# Nanobody mutations at a peroxiredoxin surface

The target is a peroxiredoxin from Burkholderiales, possibly one domain of the full protein. The site combines strands, loops and a short helical stretch, and the binder is a 124-residue nanobody.

Target sequence: MTASLWQRLATVLRRQRWRAHLGTLLTVMAVLVGAHLWQTRHVPSGPVPDLPLVLTSGETTTLHAWRARHPGQPVALHVWAEWCPICRTEEHSITRLHQDWPVLTLAMQSGSLQTVQKVLEKRQLPWNTAIDSQGTLARSLGVQSVPALLVIDVHGHVRAATVGYTSEIGMRLRMLWVRMVQ

Starting nanobody: QVQLQESGGGLVQAGGSLRLSCAASGRTDSIDFIGWFRQAPGKEREFVATVIAGDNLPVYADFVKGRFTLSRDNAKNMVYLQMNSLKPEDTAVYYCGAGGLKYFGGGRKLYEYWGQGTQVTVSS

Backbone model:
């Protein structure tokens, strides 16, 4: 009698379970990649327009001039809204990211400069936020919903983007990736 | 679709003032950005001042240093640039530029419509 049927069956079942686990992993990865591509399909990967910016500090500038203050580095552009609950979950991640990388925040459809100043003060966010009362700046960037994060390389091109919740690790990996490939 | 007509340029002595006007006509409801640019001989067109149509919050280039004021009259579809304390280096052709949201994130320019320009010459 060759090796028992049970030993042969156990070997086949272990191999089939491993193949099923691999197939499941690949399917999950494909779904996650597909969802990411769908969520970011409207965010262009090309050059950003030179947006006029009015910041909560009272300073006015343009996106090109603002980026020029951070030569040699990618910059993150975080689009949020006062009324956005998911944006609230990212506030600390964005604040911590800003400690290590240049971050510009943009308040979409969140009222006047004074209103946004009060929101930032109440929430204890040390951000100098661009005002986008009508959502014009966000739409010019291809951003249709918040929260969004765009990573802009040294040449002014969007190289990475997310829409919806993004973890701090996800934000940092995108910054590092753009820094490497720019 | 949108026509822009500048006026108000001319010759002025250093320290003087001029007021440039830009009349917008056509499908002006599609304009989201409108502003002023200038081009000196042998140089590229450079940003001077702009405003987002809905916010009425002007943004100025750094060299302006409070000398220029951008204002709008929405009822007349007019945009003005009040230029004070003019310097010889402000000598250029000044252009009114406008653009709209239909011009999408794939486009590289916020300003797709341009006027013919008005000459500003500042003598020393």
């Amino acid at each position: 009698m060759t090796a028992s049927l049970w030993q042969r069956l156990a070997t086949v079942l272990r191999r089939q379970r491993w193949r099923a686990h691999l197939g499941t992993l690949l399917t999950v990865m494909a779904v996650l990649v597909g969802a990411h591509l769908w969520q970011t399909r409207h965010v262009p990967s090309g050059p950003v327009p030179d947006l006029p910016l009015v910041l909560t500090s009272g300073e006015t500038t343009t996106l090109h001039a603002w980026r020029a203050r951070h030569p040699g580095q990618p910059v993150a552009l975080h689009v949020w809204a006062e009324w956005c609950p998911i944006c609230r979950t990212e506030e600390h991640s964005i604040t911590r990211l800003h400690q290590d990388w240049p971050v510009l925040t943009l308040a979409m459809q969140s009222g006047s400069l004074q209103t946004v100043q009060k929101v930032l003060e109440k929430r204890q966010l040390p951000w100098n936020t661009a005002i986008d009362s009508q959502g014009t700046l966000a739409r010019s960037l291809g951003v249709q919903s918040v929260p969004a994060l765009l990573v802009i390389d040294v040449h002014g091109h969007v190289r990475a983007a997310t829409v919806g919740y993004t973890s701090e690790i996800g934000m940092r990996l995108r910054m590092l990736w753009v820094r490497m490939v720019q | 679709q949108v026509q822009l007509q500048e006026s108000g340029g001319g010759l002025v002595q250093a320290g003087g003032s001029l007021r440039l006007s830009c009349a917008a006509s056509g499908r002006t409801d599609s304009i989201d950005f409108i502003g002023w640019f200038r081009q000196a001989p042998g140089k590229e067109r450079e940003f001077v001042a702009t405003v987002i149509a809905g916010d009425n919050l002007p943004v100025y280039a750094d060299f302006v240093k409070g000398r220029f004021t951008l204002s709008r009259d929405n009822a007349k579809n007019m945009v003005y640039l009040q230029m004070n304390s003019l310097k010889p280096e402000d000598t250029a052709v000044y252009y009114c530029g406008a653009g709209g949201l239909k011009y999408f994130g794939g486009g590289r320019k916020l300003y797709e419509y341009w006027g013919q320009g008005t000459q500003v010459t500042v003598s020393s």

All structures and binding effects here are inferred by computation, not observed. Numbering is sequential along each chain, not by an antibody scheme. Each mutant alters the current lead, the best nanobody so far, and is compared with it.

## 1. p.Leu57Pro

Can proline replace CDR2's Leu57, which rests against target Val54?

Result: The mutation is predicted to impair binding severely, and no reliable pose emerges. Proline may shorten the hydrophobic reach and constrain the backbone.

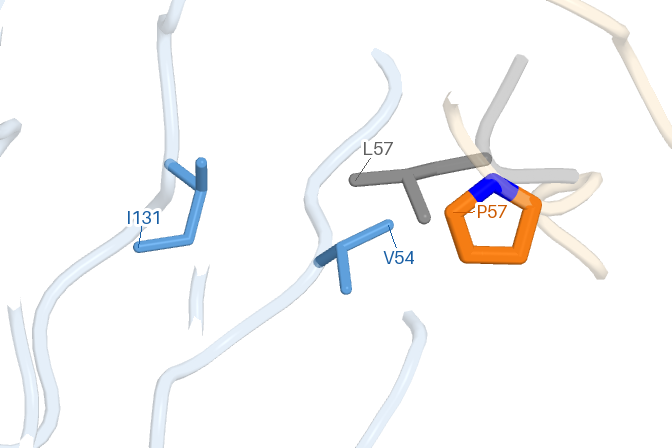
p.Leu57Pro beside target Val54 and Ile131, with the old side chain gray, the new one orange and target residues blue. Dashes in these pictures mark polar contacts in a single prediction; a bond that most other predictions lack is treated as absent in the text.

## 2. p.Leu57Phe/p.Leu101Gln

What if Leu57, on target Val54, becomes aromatic while CDR3's Leu101, grazing target Arg139 and Ser140, becomes polar?

Result: Predicted binding is greatly impaired, with no dependable placement. Phenylalanine might be too bulky, but either mutation could be responsible.

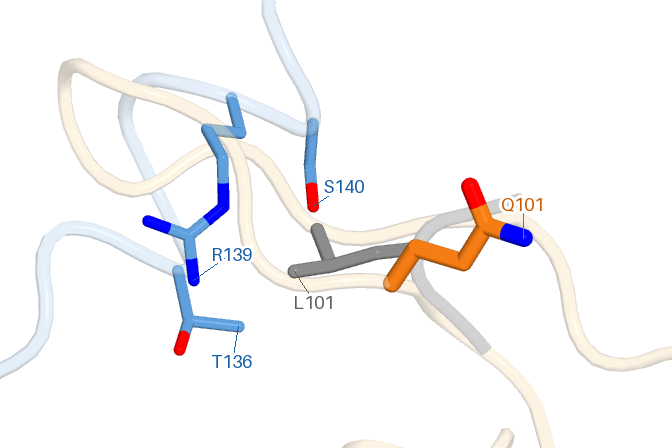
p.Leu101Gln, overlaid on the earlier pose, with target Thr136, Arg139 and Ser140.

## 3. p.Pro58Leu

Does leucine suit CDR2 position 58, where proline only brushes target Val54 and Thr60?

Result: It is predicted to improve binding and joins the current lead. Leu58 makes equally little contact, but binder Asp55 now meets target Ser133 and hydrogen-bonds to its backbone, while Ile52 and Val59 lose some packing. Removing proline may let the loop settle differently.

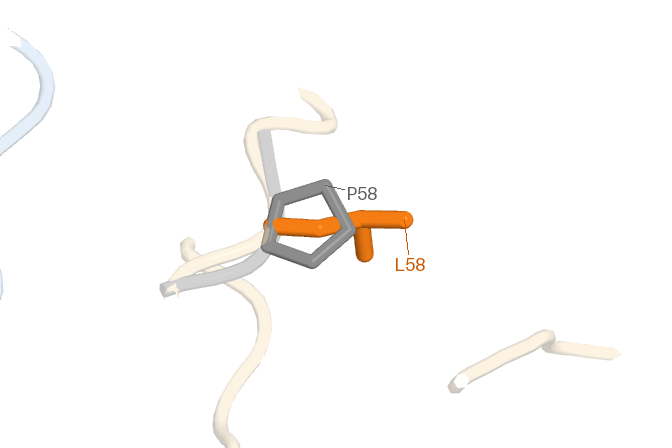
p.Pro58Leu, with no target residue near enough to draw.

## 4. p.Asp32Tyr/p.Thr50Gln

CDR1's Asp32 touches target Thr136, and CDR2's Thr50 touches target Pro52. Is there room for tyrosine and glutamine?

Result: The pair is predicted to impair binding sharply, leaving the pose uncertain. Either larger side chain could crowd the interface.

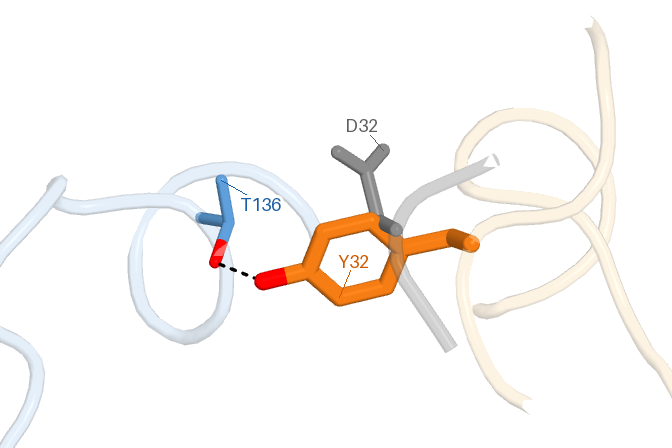
p.Asp32Tyr beside target Thr136.

## 5. p.Phe33Tyr/p.Phe104Trp

CDR1's Phe33 lies against target Pro52, Thr136 and Leu137, and CDR3's Phe104 against target Arg139. Can other aromatics substitute?

Result: Binding is predicted to be far weaker, and no trustworthy pose is found. The added hydroxyl or the larger ring may fit poorly.

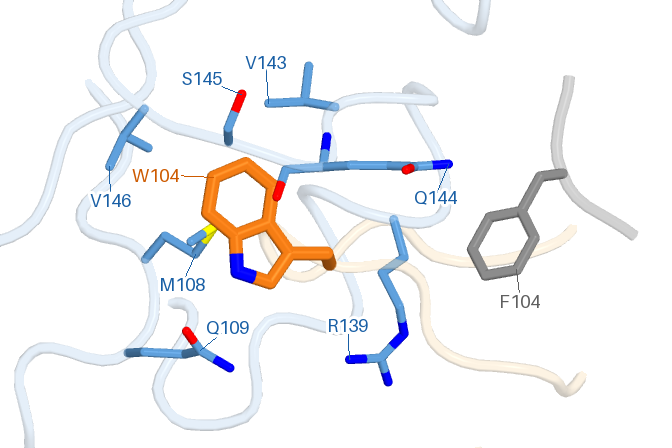
p.Phe104Trp, overlaid on the earlier pose, with target residues including Arg139, Val143 and Gln144.

## 6. p.Asp32Thr

What happens when Asp32, against target Thr136, becomes a neutral threonine?

Result: This is predicted to impair binding. Thr32 keeps the contact, and binder Tyr60 gains a backbone hydrogen bond to target Thr60, so the contacts do not explain the decline.

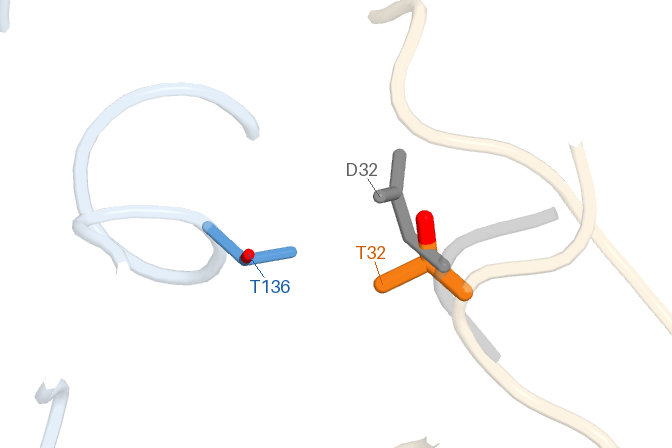
p.Asp32Thr beside target Thr136.

## 7. p.Leu101Ser

Leu101 now sits against target Arg139 and Ser140. How does a small serine compare?

Result: Predicted binding improves, and the current lead takes up Ser101. It touches target Thr136, hydrogen-bonds to Arg139 and pairs backbone to backbone with Ser140. Its small size probably lets the loop approach this polar patch closely.

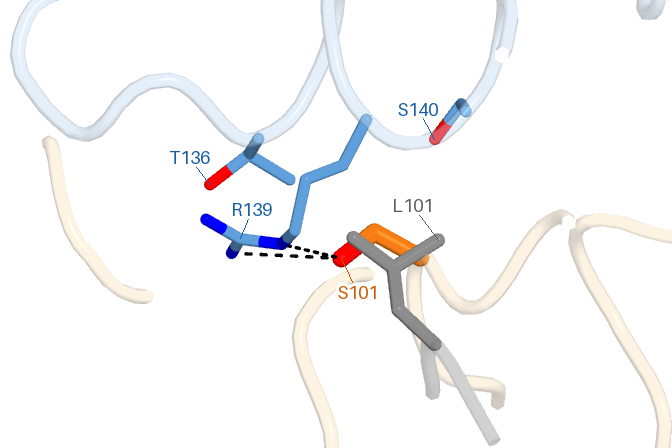
p.Leu101Ser with target Thr136, Arg139 and Ser140.

## 8. p.Gly54Thr/p.Ser101Asp

CDR2's Gly54 skims target Gln134, while Ser101 bonds to target Arg139 and Ser140. What do threonine and aspartate do here?

Result: Together they are predicted to impair binding greatly. The pose shifts, neither new residue holds a steady contact, and binder Leu57 leaves target Ile131. Aspartate could in principle pair with Arg139, but added bulk at either position may prevent a close approach.

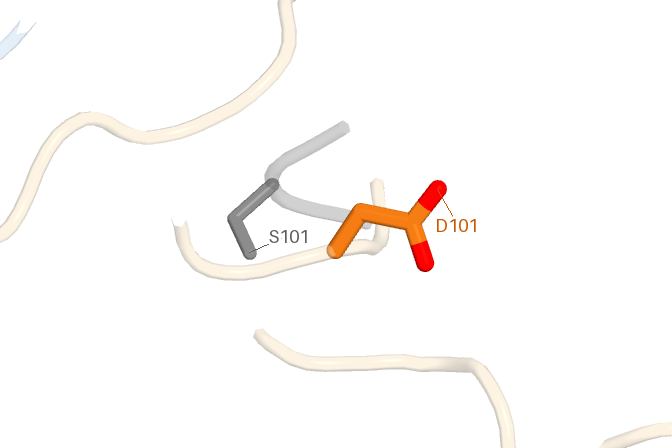
p.Ser101Asp, with the old binder overlaid on the new pose and no target residue within drawing range.

## 9. p.Tyr103Ile

Can isoleucine stand in for CDR3's Tyr103, which contacts target Pro44, Ser140 and Leu141?

Result: The swap is predicted to impair binding. Ile103 only grazes target Arg139, Ser140 and Gly142, apparently giving up the ring's packing without compensation.

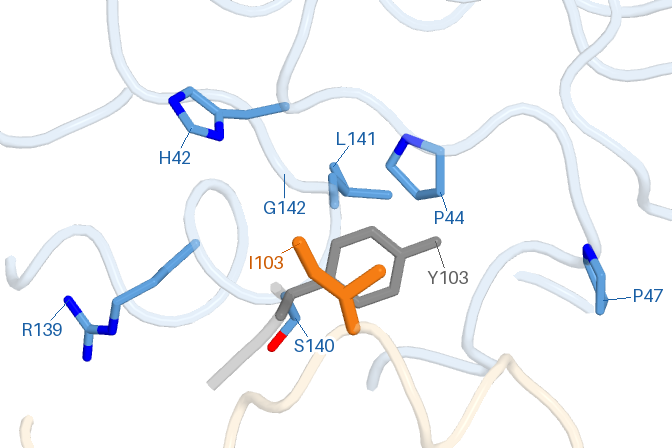
p.Tyr103Ile amid target residues including Pro44, Ser140, Leu141 and Gly142.

## 10. p.Phe33Glu

How does glutamate fare in place of Phe33, against target Pro52, Thr136 and Leu137?

Result: A large loss of binding is predicted. The nanobody adopts a different pose, with Glu33 just brushing target Trp83. Burying a charge on the original, mostly nonpolar patch is probably too costly.

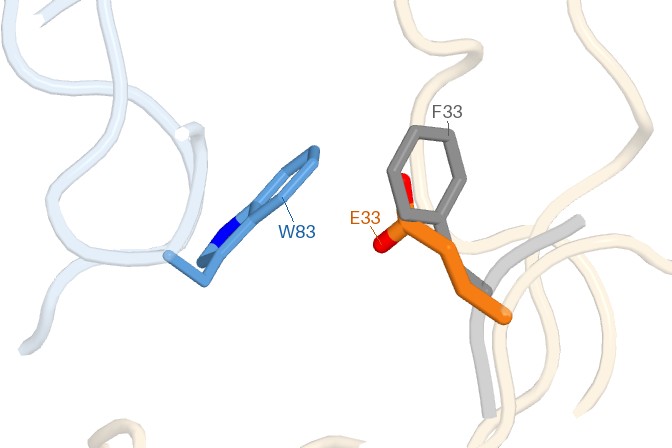
p.Phe33Glu near target Trp83, with the old binder overlaid on the new pose.

## 11. p.Gly54His/p.Leu57Val

What if Gly54, skimming target Gln134, grows to histidine while Leu57, on target Val54 and Ile131, shrinks to valine?

Result: The combination is predicted to impair binding heavily. His54 meets target Gln134, Val57 keeps only Val54, and the pose shifts. Binder Asp32 and Asp55 gain hydrogen bonds, but Val59 and Ser101 lose packing. Either mutation could drive the movement.

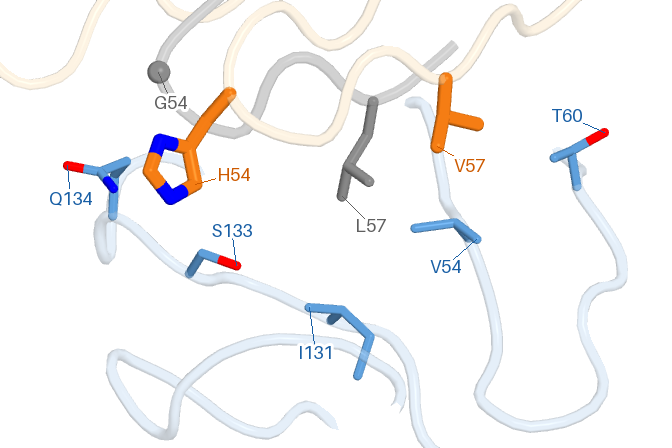
p.Gly54His/p.Leu57Val with target Val54, Thr60, Ile131, Ser133 and Gln134.

## 12. p.Leu110Pro

Does proline fit where CDR3's Leu110 contacts target Pro49 and Leu51?

Result: Predicted binding is severely impaired. Pro110 retains only target Leu51, suggesting that it covers too little of this hydrophobic surface.

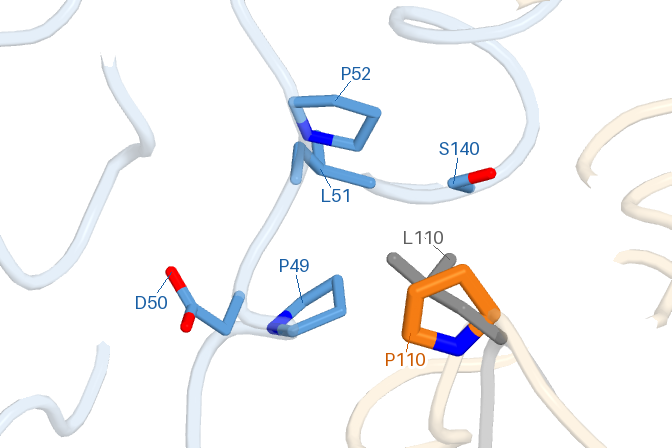
p.Leu110Pro beside target Pro49 through Pro52 and Ser140.

## 13. p.Ile34Leu/p.Tyr103Pro

CDR1's Ile34 has no stable target contact, while Tyr103 touches target Pro44, Ser140 and Leu141. What follows from leucine and proline, respectively?

Result: The pair is predicted to improve binding, and both enter the current lead. Leu34 stays off the target, Pro103 meets target Gly142, and binder Phe104 gains target Pro49. Proline may shape the loop in a way isoleucine cannot, although Leu34 could also contribute.

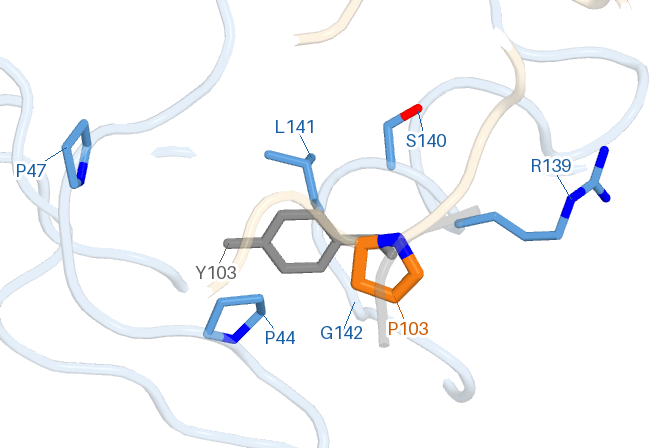
p.Tyr103Pro amid target residues including Pro44, Leu141 and Gly142.

## 14. p.Leu110Asp

Can aspartate take over from Leu110 on target Pro49 and Leu51?

Result: It is predicted to impair binding greatly. Asp110 keeps target Pro49 and hydrogen-bonds to the Asp50 backbone, but loses Leu51. Binder Asp32 gains a salt bridge with target Arg139, while Asp55 and Ser101 each lose a hydrogen bond. The new polar contacts seem a poor exchange for hydrophobic packing.

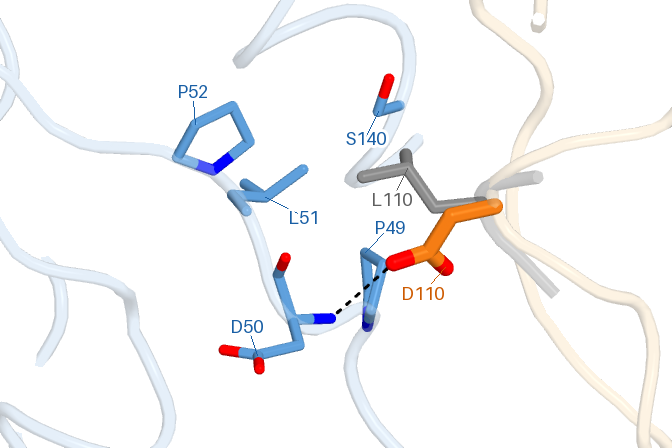
p.Leu110Asp beside target Pro49 through Pro52 and Ser140.

## 15. p.Asp55His/p.Leu110Gly

CDR2's Asp55 bonds to the backbone of target Ser133 and Gln134, close to the like-charged Asp132. What if it becomes histidine while Leu110, on target Pro49 and Leu51, becomes glycine?

Result: Predicted binding drops steeply, with no credible pose. Losing leucine's packing could suffice, so histidine's own effect is unknown.

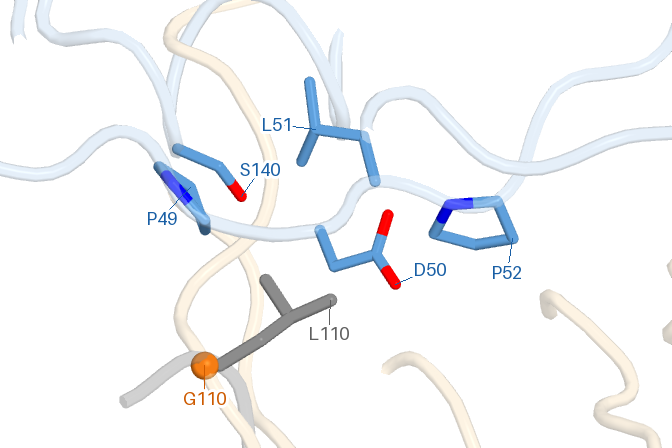
p.Leu110Gly, overlaid on the earlier pose, with target Pro49 through Pro52 and Ser140.

## 16. p.Thr50Met

How does a longer methionine compare with Thr50 against target Pro52?

Result: The mutation is predicted to impair binding substantially. Met50 still touches target Pro52, so the contacts offer no explanation, though space may be tight.

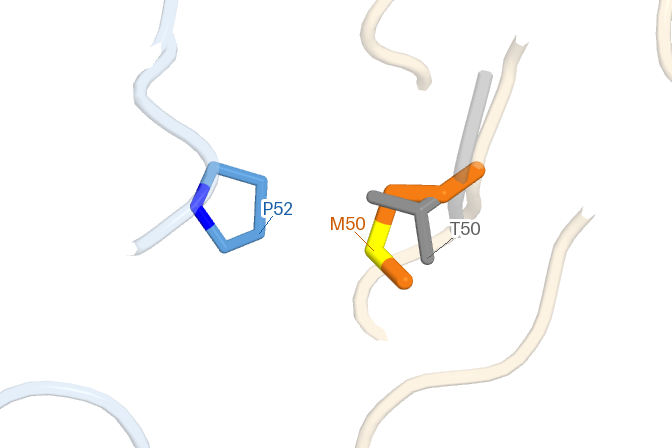
p.Thr50Met beside target Pro52.

## What the target favors

The best design is mutant 13, carrying p.Ile34Leu/p.Pro58Leu/p.Leu101Ser/p.Tyr103Pro. It is predicted to bind far better than the starting nanobody, with a confidently modelled interface.

Final nanobody: QVQLQESGGGLVQAGGSLRLSCAASGRTDSIDFLGWFRQAPGKEREFVATVIAGDNLLVYADFVKGRFTLSRDNAKNMVYLQMNSLKPEDTAVYYCGAGGSKPFGGGRKLYEYWGQGTQVTVSS

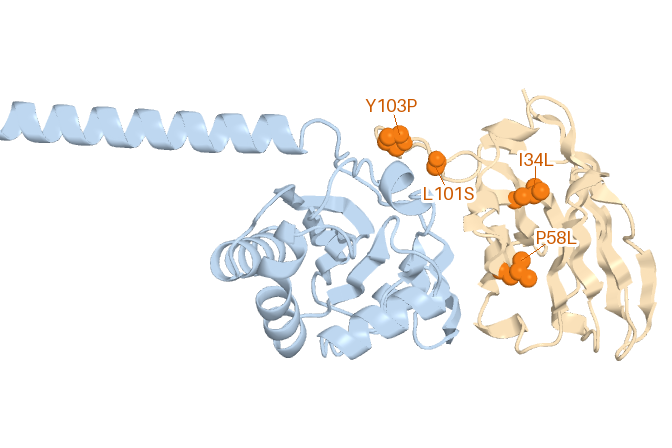
The final complex, with the target pale blue, the binder pale orange and side chains that differ from the start as orange spheres.

The predictions favor hydrophobic coverage: Phe33 on target Pro52 and Leu137, Leu57 on target Val54 and Ile131, and Leu110 on target Pro49 and Leu51. Binder Phe104 also covers target Pro44, Pro47 to Pro49 and Leu141, though it was never mutated alone. Binder Phe47, Ile52 and Val59 add packing but are untested.

At polar patches, the predictions favor short side chains: Ser101 at target Arg139 and Ser140, and Asp32 at target Thr136. Binder Asp55 supplies hydrogen bonds to the target backbone. Leu58 and the Leu34/Pro103 pair are also favored, perhaps for loop shape.

The predictions argue against a negative charge at binder positions 33 and 110, proline at 57 and 110, and longer side chains at 50. Enlarging Gly54 is also suspect, though it was tried only alongside other mutations.